# An antibody Fv against a NUDIX hydrolase

Our starting design was an antibody Fv, modelled with both of its chains resting against a NUDIX hydrolase from a Thermoleophilaceae bacterium. Every structure and every change in binding you will meet here was computed, and none was measured.

The target: MTREFSAGGLVLRRRDGIVEAALIRTKRGATAIPKGHPDPGETAEEAALREVREESGLVAETIEPLGEVKYVYQRGGIPRPKTVAFYLMRFLSGDVADHDDEVTEAFWIRLEDTVAKLTYEGERRIATTALTRVAEADFDL

The starting design: VH: EVQLVESGGGLVQPGGSLRLSCAASEFSIYGTSFSWVRQAPGKGLEWVSVITYIGRTYYADSVKGRFTISRDNSKNTLYLQMNSLRAEDTGVYYCARNRSSRFRYWGQGTLVTVSS VL: DIQMTQSPSSLSASVGDRVTITCQASQDISYYLNWYQQKPGKAPKLLIFDADDEQTGVPSRFSASGSGTDFTFTISSLQPEDIATYYCHQGLEYPFTFGQGTRLEIK

Modelled complex:
Amino acid sequence: MTREFSAGGLVLRRRDGIVEAALIRTKRGATAIPKGHPDPGETAEEAALREVREESGLVAETIEPLGEVKYVYQRGGIPRPKTVAFYLMRFLSGDVADHDDEVTEAFWIRLEDTVAKLTYEGERRIATTALTRVAEADFDL
Amino acid sequence: EVQLVESGGGLVQPGGSLRLSCAASEFSIYGTSFSWVRQAPGKGLEWVSVITYIGRTYYADSVKGRFTISRDNSKNTLYLQMNSLRAEDTGVYYCARNRSSRFRYWGQGTLVTVSS
Amino acid sequence: DIQMTQSPSSLSASVGDRVTITCQASQDISYYLNWYQQKPGKAPKLLIFDADDEQTGVPSRFSASGSGTDFTFTISSLQPEDIATYYCHQGLEYPFTFGQGTRLEIK
């Protein structure tokens, strides 16, 4: 079974004392962290930064890895195993209104609210990890 | 909508040079990856070159050392400098925007003819 | 370099027929296989990416499957507007490579 690989990023900013994270809404109606598969020669981190820019309209930089999610999904009755590497990221510039056409919406939400909004359990675990890390590390956002 | 418009094709003698342009509209080329793909008359598609969003460049062996892909972010334009042209370089040249190793958006193509 | 071999090179079929085109990679390319349609005088159009994901706006009669080295593209009920050349493309590594194409005609 050939395993699919993707990388993504949870972009954070601090606004009015509140830490917010950027999420997207997919064409299928899921609320998700921006992600996609690497181009040849990209590291996972490079792919994550590019996918964040393309799907959310945001320019960011990596703070640290957030871990991997592994799962199997079905399409046309065929199981597709997939691994997604996620990175915690600092917002630098851009606007969520500039998301591409493969995504129906990109938006900021309070980091604390991301777990309840995310469609996929693996991504909820990534958001939970991000909450813990932000509380522990007091990142400069 | 996203648009890519190639220009600069034409007739050139073997050994000559030509510079193709690909003007992008409705999005900034900064932070995205682009390829040139060509098609000889009556033949299939052949990938030529890519410039990645971070500026790395890669080339097909058939053009390595002769062609140079570049971008000018201030003009929102990609270029393909083609030197030492050969008859086998004849074809329609497409500019395409890479998205996760696939070509989501394509220009209309510009014809390059290399002939005596 | 990864070679992509399409079969058949050309195909003639009637409206309403099920059409199948295959693509074989010279080495394992996982799911990094895309399908394009090219009508005469036009740029290629992405139909299917990542082996079986349909691009937005593509009619449901187009589908695809496969992983590793063997991939299949299907038109469930051929329509007159499907006259085109179809290409597979591996996106795993540079140089990106295409199959030689399958020219589809209506009887």

I will mark binder residues HC or LC, for heavy or light chain, and number them sequentially along each chain. Residues without a prefix belong to the target.

The first two HC loops lay along a helix running from Glu46 to Glu55. The arginine-rich CDR-H3 reached that helix, the His37 to Gly41 loop, and an acidic loop from Asp100 to Glu102. The LC covered His37 and Pro40 and met a basic patch around Arg75 and Arg80. Each round altered the baseline, meaning the best design so far.

## CDR-H3 and the acidic surface

We began with HC S101R. The serine had hydrogen bonded to Asp39 through both backbone and side chain. With the arginine present, the binder's hold was predicted to stay about the same. The new residue bonded to the Pro38 backbone and lay against Asp39 and Pro40, while HC Arg99 lost its salt bridge to Glu102 and HC Ser100 its bond to Glu51. Gains and losses may have cancelled, and the baseline stood.

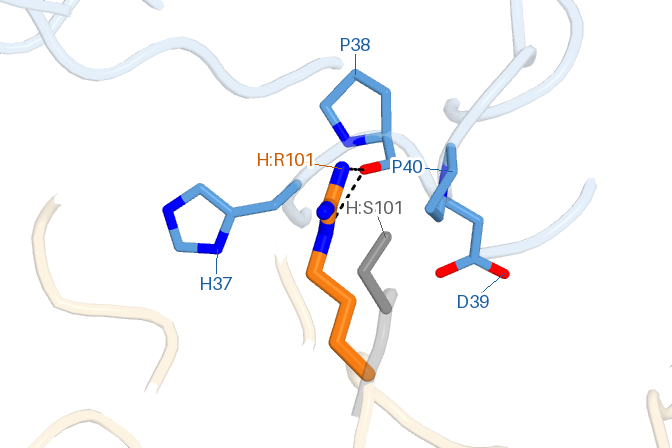
HC S101R beside target His37 to Pro40, with the old side chain gray, the new one orange and target residues blue. Here and below, any dashes link polar atoms that lie close in one sampled model; the text goes by what most predictions agree on, which may be fewer bonds.

Next came HC R99N, at an arginine that had formed salt bridges with Glu51, Glu54, Glu55, Asp100 and Glu102. The model suggested that this left affinity about where it was. Asparagine merely rested on Glu54, although CDR-H1 rearranged around Arg53 and Val59. Perhaps those salt bridges were worth less than they looked, since charged groups pay to shed water. We kept the arginine.

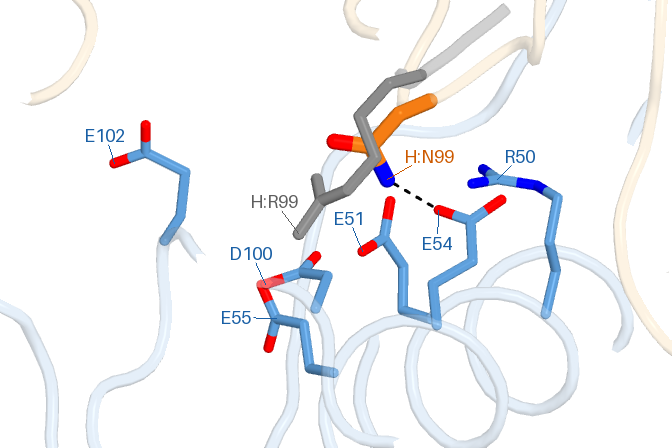
HC R99N among target Arg50, Glu51, Glu54, Glu55, Asp100 and Glu102.

## Along the helix

Round three tried HC G31Q, where glycine had just grazed Arg53. Computationally, this binder bound comparably to the baseline. Glutamine only brushed Arg53 and Val59, probably too lightly to matter, and was not retained.

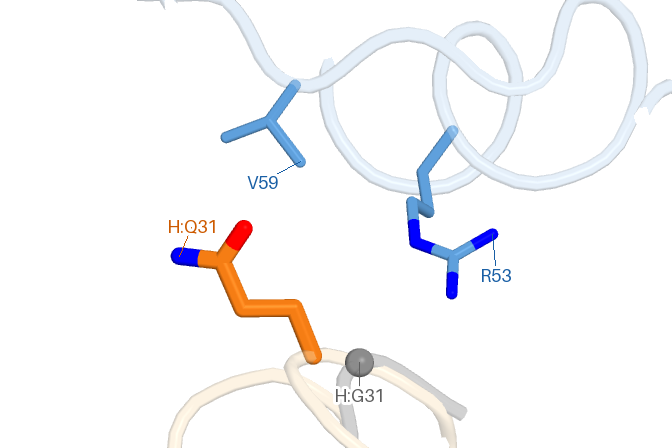
HC G31Q near target Arg53 and Val59.

Round four combined HC Y53K and HC R99Y. The tyrosine had leaned on Glu46 and Arg50 and bonded to the Glu46 backbone, while the arginine had faced the acidic cluster. With both substitutions, the predicted hold loosened drastically, and we dropped them. No reliable pose emerged. Lysine near Arg50 could have been repelled, or tyrosine could have crowded the cluster, but the pair did not let us separate the two.

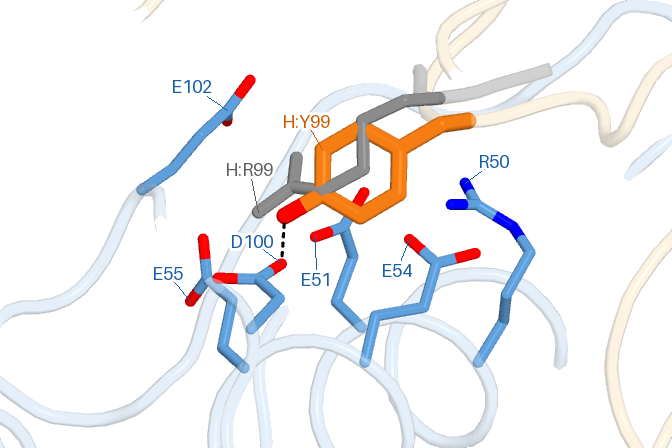
HC R99Y with target Arg50, Glu51, Glu54, Glu55, Asp100 and Glu102.

Then we had HC I54V, at an isoleucine that scarcely reached Glu46. The model left affinity essentially unchanged. Valine settled against Glu46, suggesting that either branched side chain could serve, and isoleucine stayed.

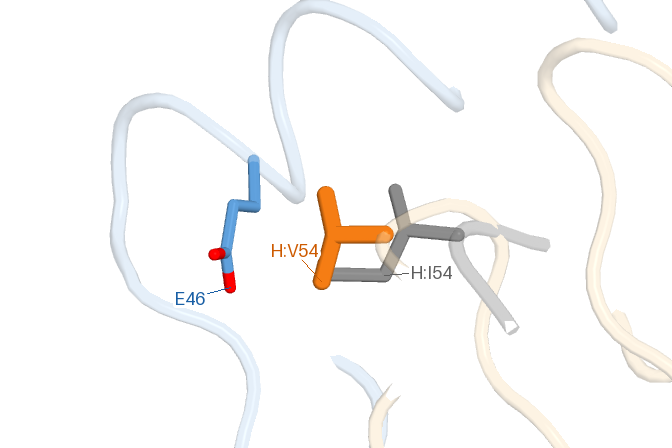
HC I54V beside target Glu46.

## The acidic loop and Pro40

Round six paired HC Y105N with LC E93M. The tyrosine had hydrogen bonded to Asp101, and the glutamate had skimmed Pro40. In the calculation, this binder performed much like the baseline, which remained in place. Asparagine found no lasting partner, and methionine still only skimmed Pro40. Both positions seemed peripheral.

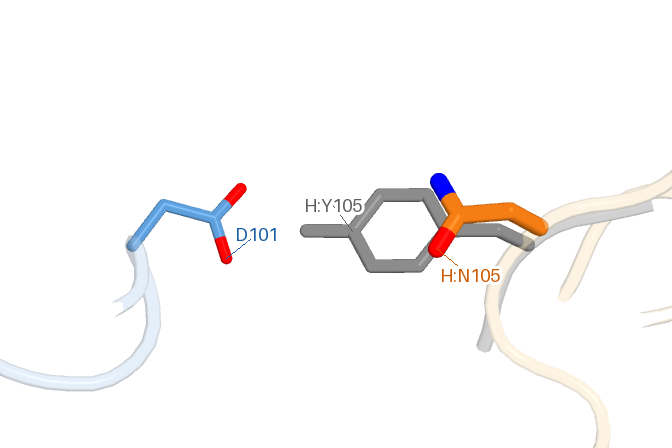
HC Y105N near target Asp101.

In round seven, LC Y94R replaced a ring that had rested on Pro40. With arginine there, the hold was predicted to weaken sharply, and we set it aside. The complex could not be placed with confidence. Aromatic faces stack well on proline, so a flexible, charged side chain plausibly removed an important support.

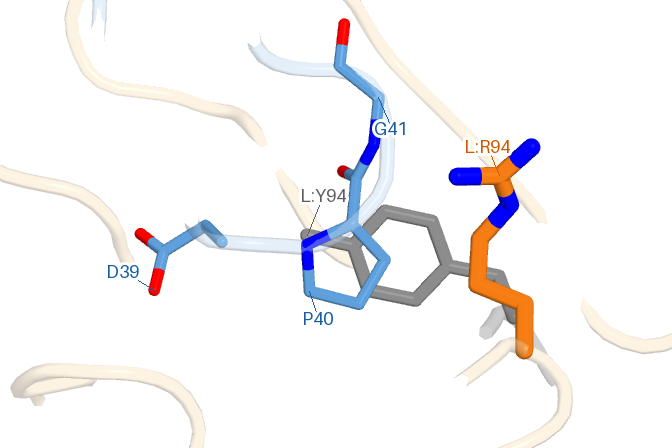
LC Y94R with target Asp39, Pro40 and Gly41.

## Between the helix and the His37 loop

Round eight introduced HC S100Y. The serine had sat against His37, bonding to it through the backbone, and had also bonded to Glu51. The model put affinity far lower than before. Tyrosine bonded to Glu51 and Glu55 and pressed against them and Glu102, but the His37 contacts vanished, as did the bridge from HC Arg99 to Glu102. The ring was probably too large for the serine's niche, and we did not keep it.

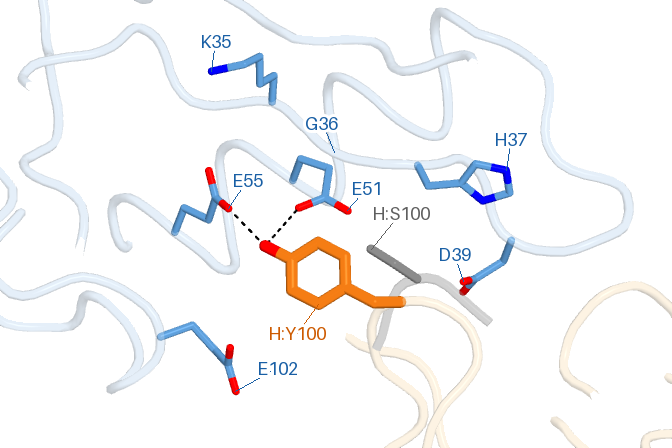
HC S100Y among target His37, Asp39, Glu51, Glu55 and Glu102.

We moved on to HC R56F. This arginine had paired with Glu46 and bonded to the Gly41 backbone. Computationally, the variant bound less well than the baseline and was discarded. Phenylalanine made no stable contact, presumably because it offered neither the charge nor the hydrogen bond donors that these partners needed.

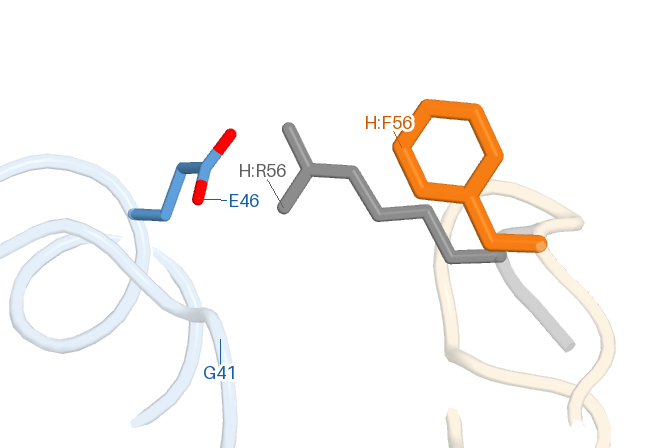
HC R56F near target Gly41 and Glu46.

## The edges of the interface

Round ten brought LC S30Y, at a serine that had bonded to the Arg3 backbone. With tyrosine present, the predicted hold barely moved. The ring lay on Thr2, which LC Tyr31 no longer touched. That looked like an even trade, and the baseline stood.

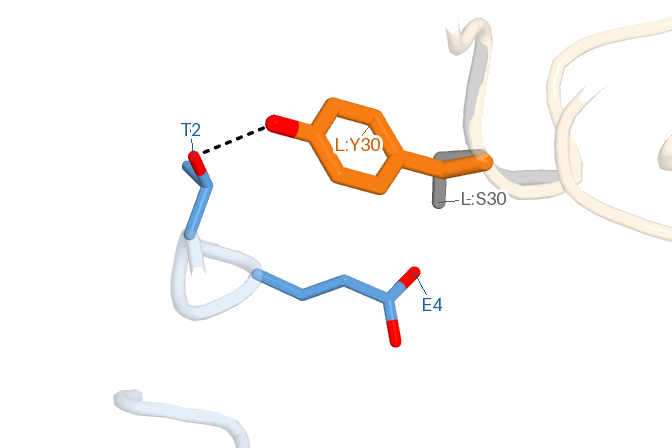
LC S30Y near target Thr2 and Glu4, with the old binder overlaid on the new pose.

Next was LC D52G, removing an aspartate that had bridged to Arg75 and Arg80. The model suggested that affinity stayed roughly level. Glycine hardly reached Arg75, so these ion pairs apparently added little. The aspartate remained.

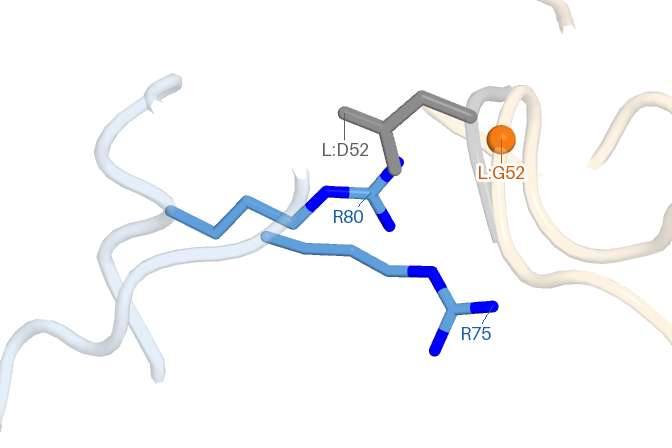
LC D52G beside target Arg75 and Arg80.

In round twelve, HC R104H replaced an arginine paired with Asp101. The computed binding again resembled the baseline's. Histidine held no regular contact, implying that this bridge, too, was dispensable on its own. We carried nothing forward.

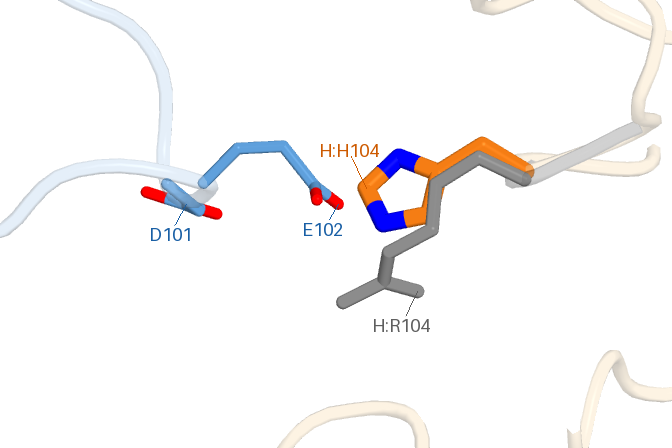
HC R104H near target Asp101 and Glu102.

Then came LC D53G, at an aspartate that had bridged to Arg28 and Arg75. With glycine in its place, the hold was expected to stay much as it was. The position fell out of contact, while HC Ile54 settled onto Glu46. The neighbouring LC Asp52 may have sufficed for Arg75, and the baseline was unchanged.

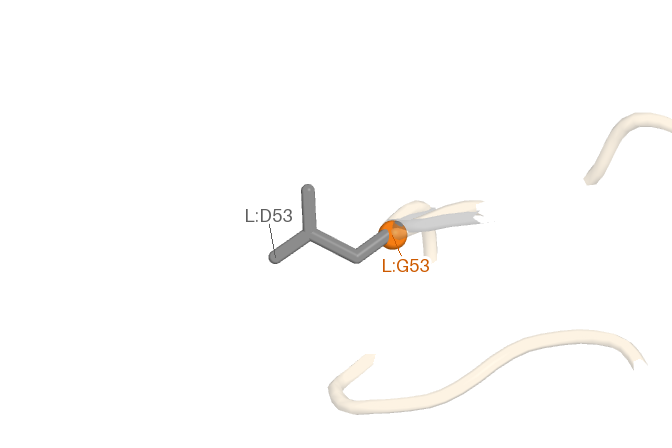
LC D53G, with the old binder overlaid on the new pose and no target residue near enough to draw.

## The helix face and its flanks

Round fourteen joined HC Y53V with HC R102N. The tyrosine had covered Glu46 and Arg50, and the arginine had paired with Glu102. The model placed affinity lower than before, so neither was kept. Valine reached only Arg50, asparagine lost touch with the target, and the hydrogen bond from HC Tyr105 to Asp101 disappeared. Reduced helix coverage, the missing salt bridge, or both could have been responsible.

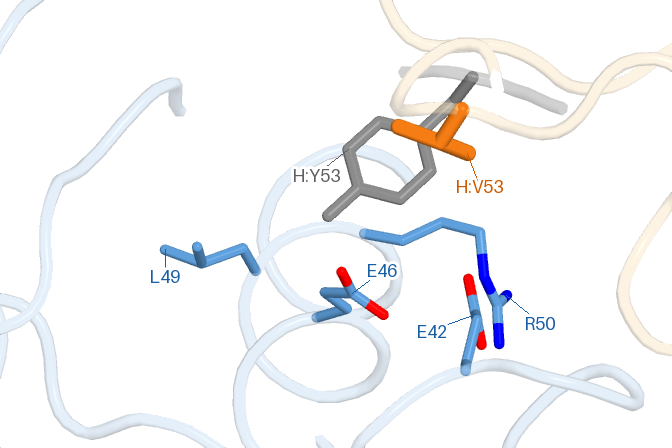
HC Y53V with target Glu42, Glu46, Leu49 and Arg50.

Round fifteen combined HC Y53F and LC Y31F. The HC tyrosine had lain on Glu46 and Arg50, bonding to the Glu46 backbone, and the LC tyrosine had lain on Thr2, Glu4 and Arg80. Computationally, this binder bound more favorably and became the baseline. HC Phe53 gave up the hydrogen bond but extended its packing to Leu49, while LC Phe31 kept Glu4 and Arg80. CDR-H1 also shifted around Arg53, as it had in neutral rounds. Removing hydroxyls may have eased nonpolar packing, though neither substitution could be credited alone.

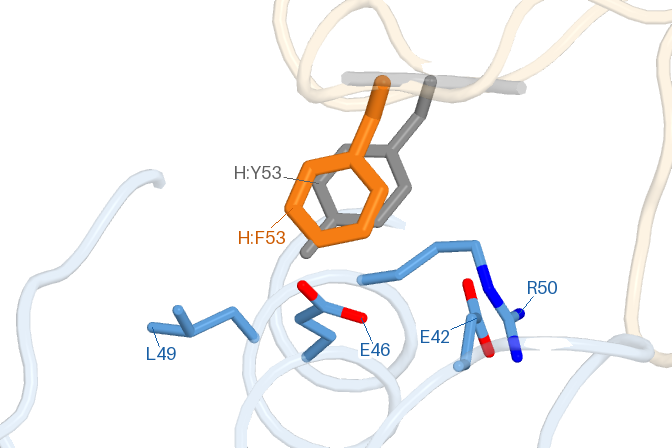
HC Y53F with target Glu42, Glu46, Leu49 and Arg50.

## CDR-H3 at the His37 loop

On that baseline we revisited HC S101R. Here the serine had made only a backbone hydrogen bond to Asp39. With arginine present, the hold was predicted to tighten, and we adopted it. As in round one, it bonded to the Pro38 backbone and lay across Asp39 and Pro40, and HC Arg99 lost Glu102. HC Ser100 stopped packing on His37 and exchanged a backbone bond to Asp39 for a side-chain one. Why the different result? Possibly the serine at HC 101, already without its side-chain bond, now had less to lose.

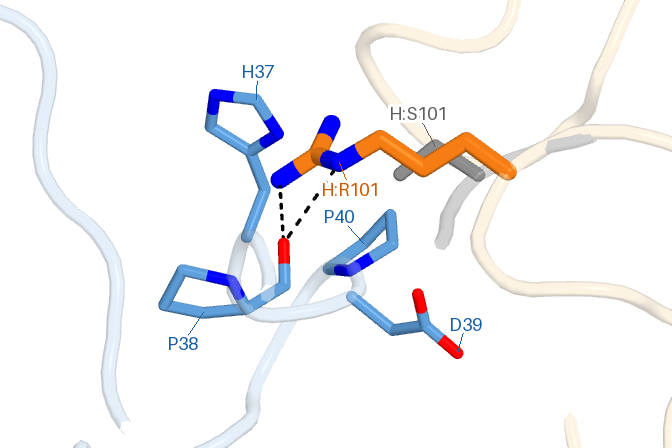
HC S101R beside target His37, Pro38, Asp39 and Pro40.

Round seventeen tried HC S100T, where serine was now bonded to Asp39. The model suggested higher affinity than before, and the substitution was carried forward. Threonine rested against His37 and bonded to Arg50 and Glu51, while HC Arg101 gained a backbone bond to Asp39. An added methyl group probably filled a space that could not accommodate tyrosine, while leaving a hydroxyl available for bonding.

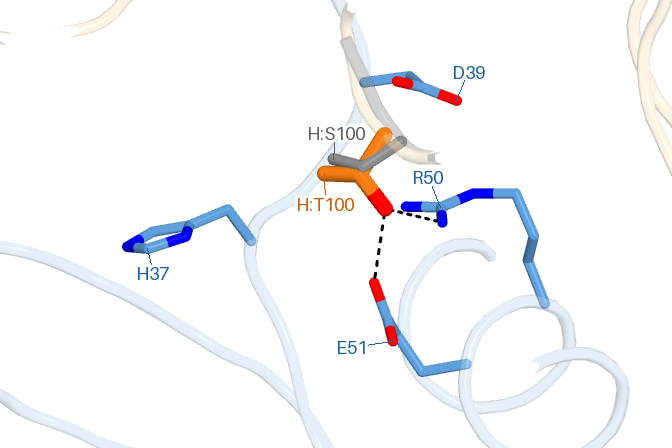
HC S100T among target His37, Asp39, Arg50 and Glu51.

## What this target wants from a binder

The best design carried HC Y53F, HC S100T, HC S101R and LC Y31F. Its modelled interface was confident, and it was predicted to bind far better than the start.

Its sequence: VH: EVQLVESGGGLVQPGGSLRLSCAASEFSIYGTSFSWVRQAPGKGLEWVSVITFIGRTYYADSVKGRFTISRDNSKNTLYLQMNSLRAEDTGVYYCARNRTRRFRYWGQGTLVTVSS VL: DIQMTQSPSSLSASVGDRVTITCQASQDISFYLNWYQQKPGKAPKLLIFDADDEQTGVPSRFSASGSGTDFTFTISSLQPEDIATYYCHQGLEYPFTFGQGTRLEIK

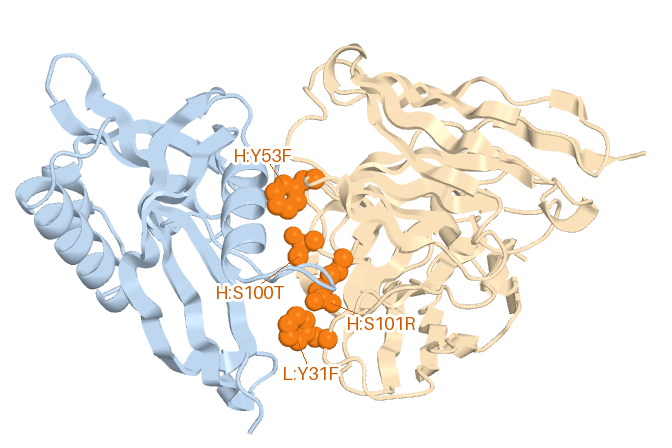
The whole final complex, with the target pale blue, the binder pale orange and side chains that differ from the start as orange spheres.

So what did the predictions favor? At Pro40, they favored the aromatic ring of LC Tyr94, with LC Phe96 alongside. Between His37 and Glu51, they favored a small hydroxyl-bearing residue at HC 100, with threonine ahead of serine. Arginine suited HC 56, facing Gly41 and Glu46, and it suited HC 101, along Pro38 to Pro40, where the benefit appeared only once both phenylalanines were present. Those were favored as a pair, HC Phe53 on the helix at Glu46, Leu49 and Arg50, and LC Phe31 by Glu4.

The salt bridges of HC Arg99, HC Arg104, LC Asp52 and LC Asp53 could each be given up at little predicted cost, so a charged contact was not necessarily an anchor. The predictions argued against a bulky ring at HC 100, arginine at LC 94 and phenylalanine at HC 56. More tentatively, since those substitutions came in pairs, they argued against giving up the ring at HC 53.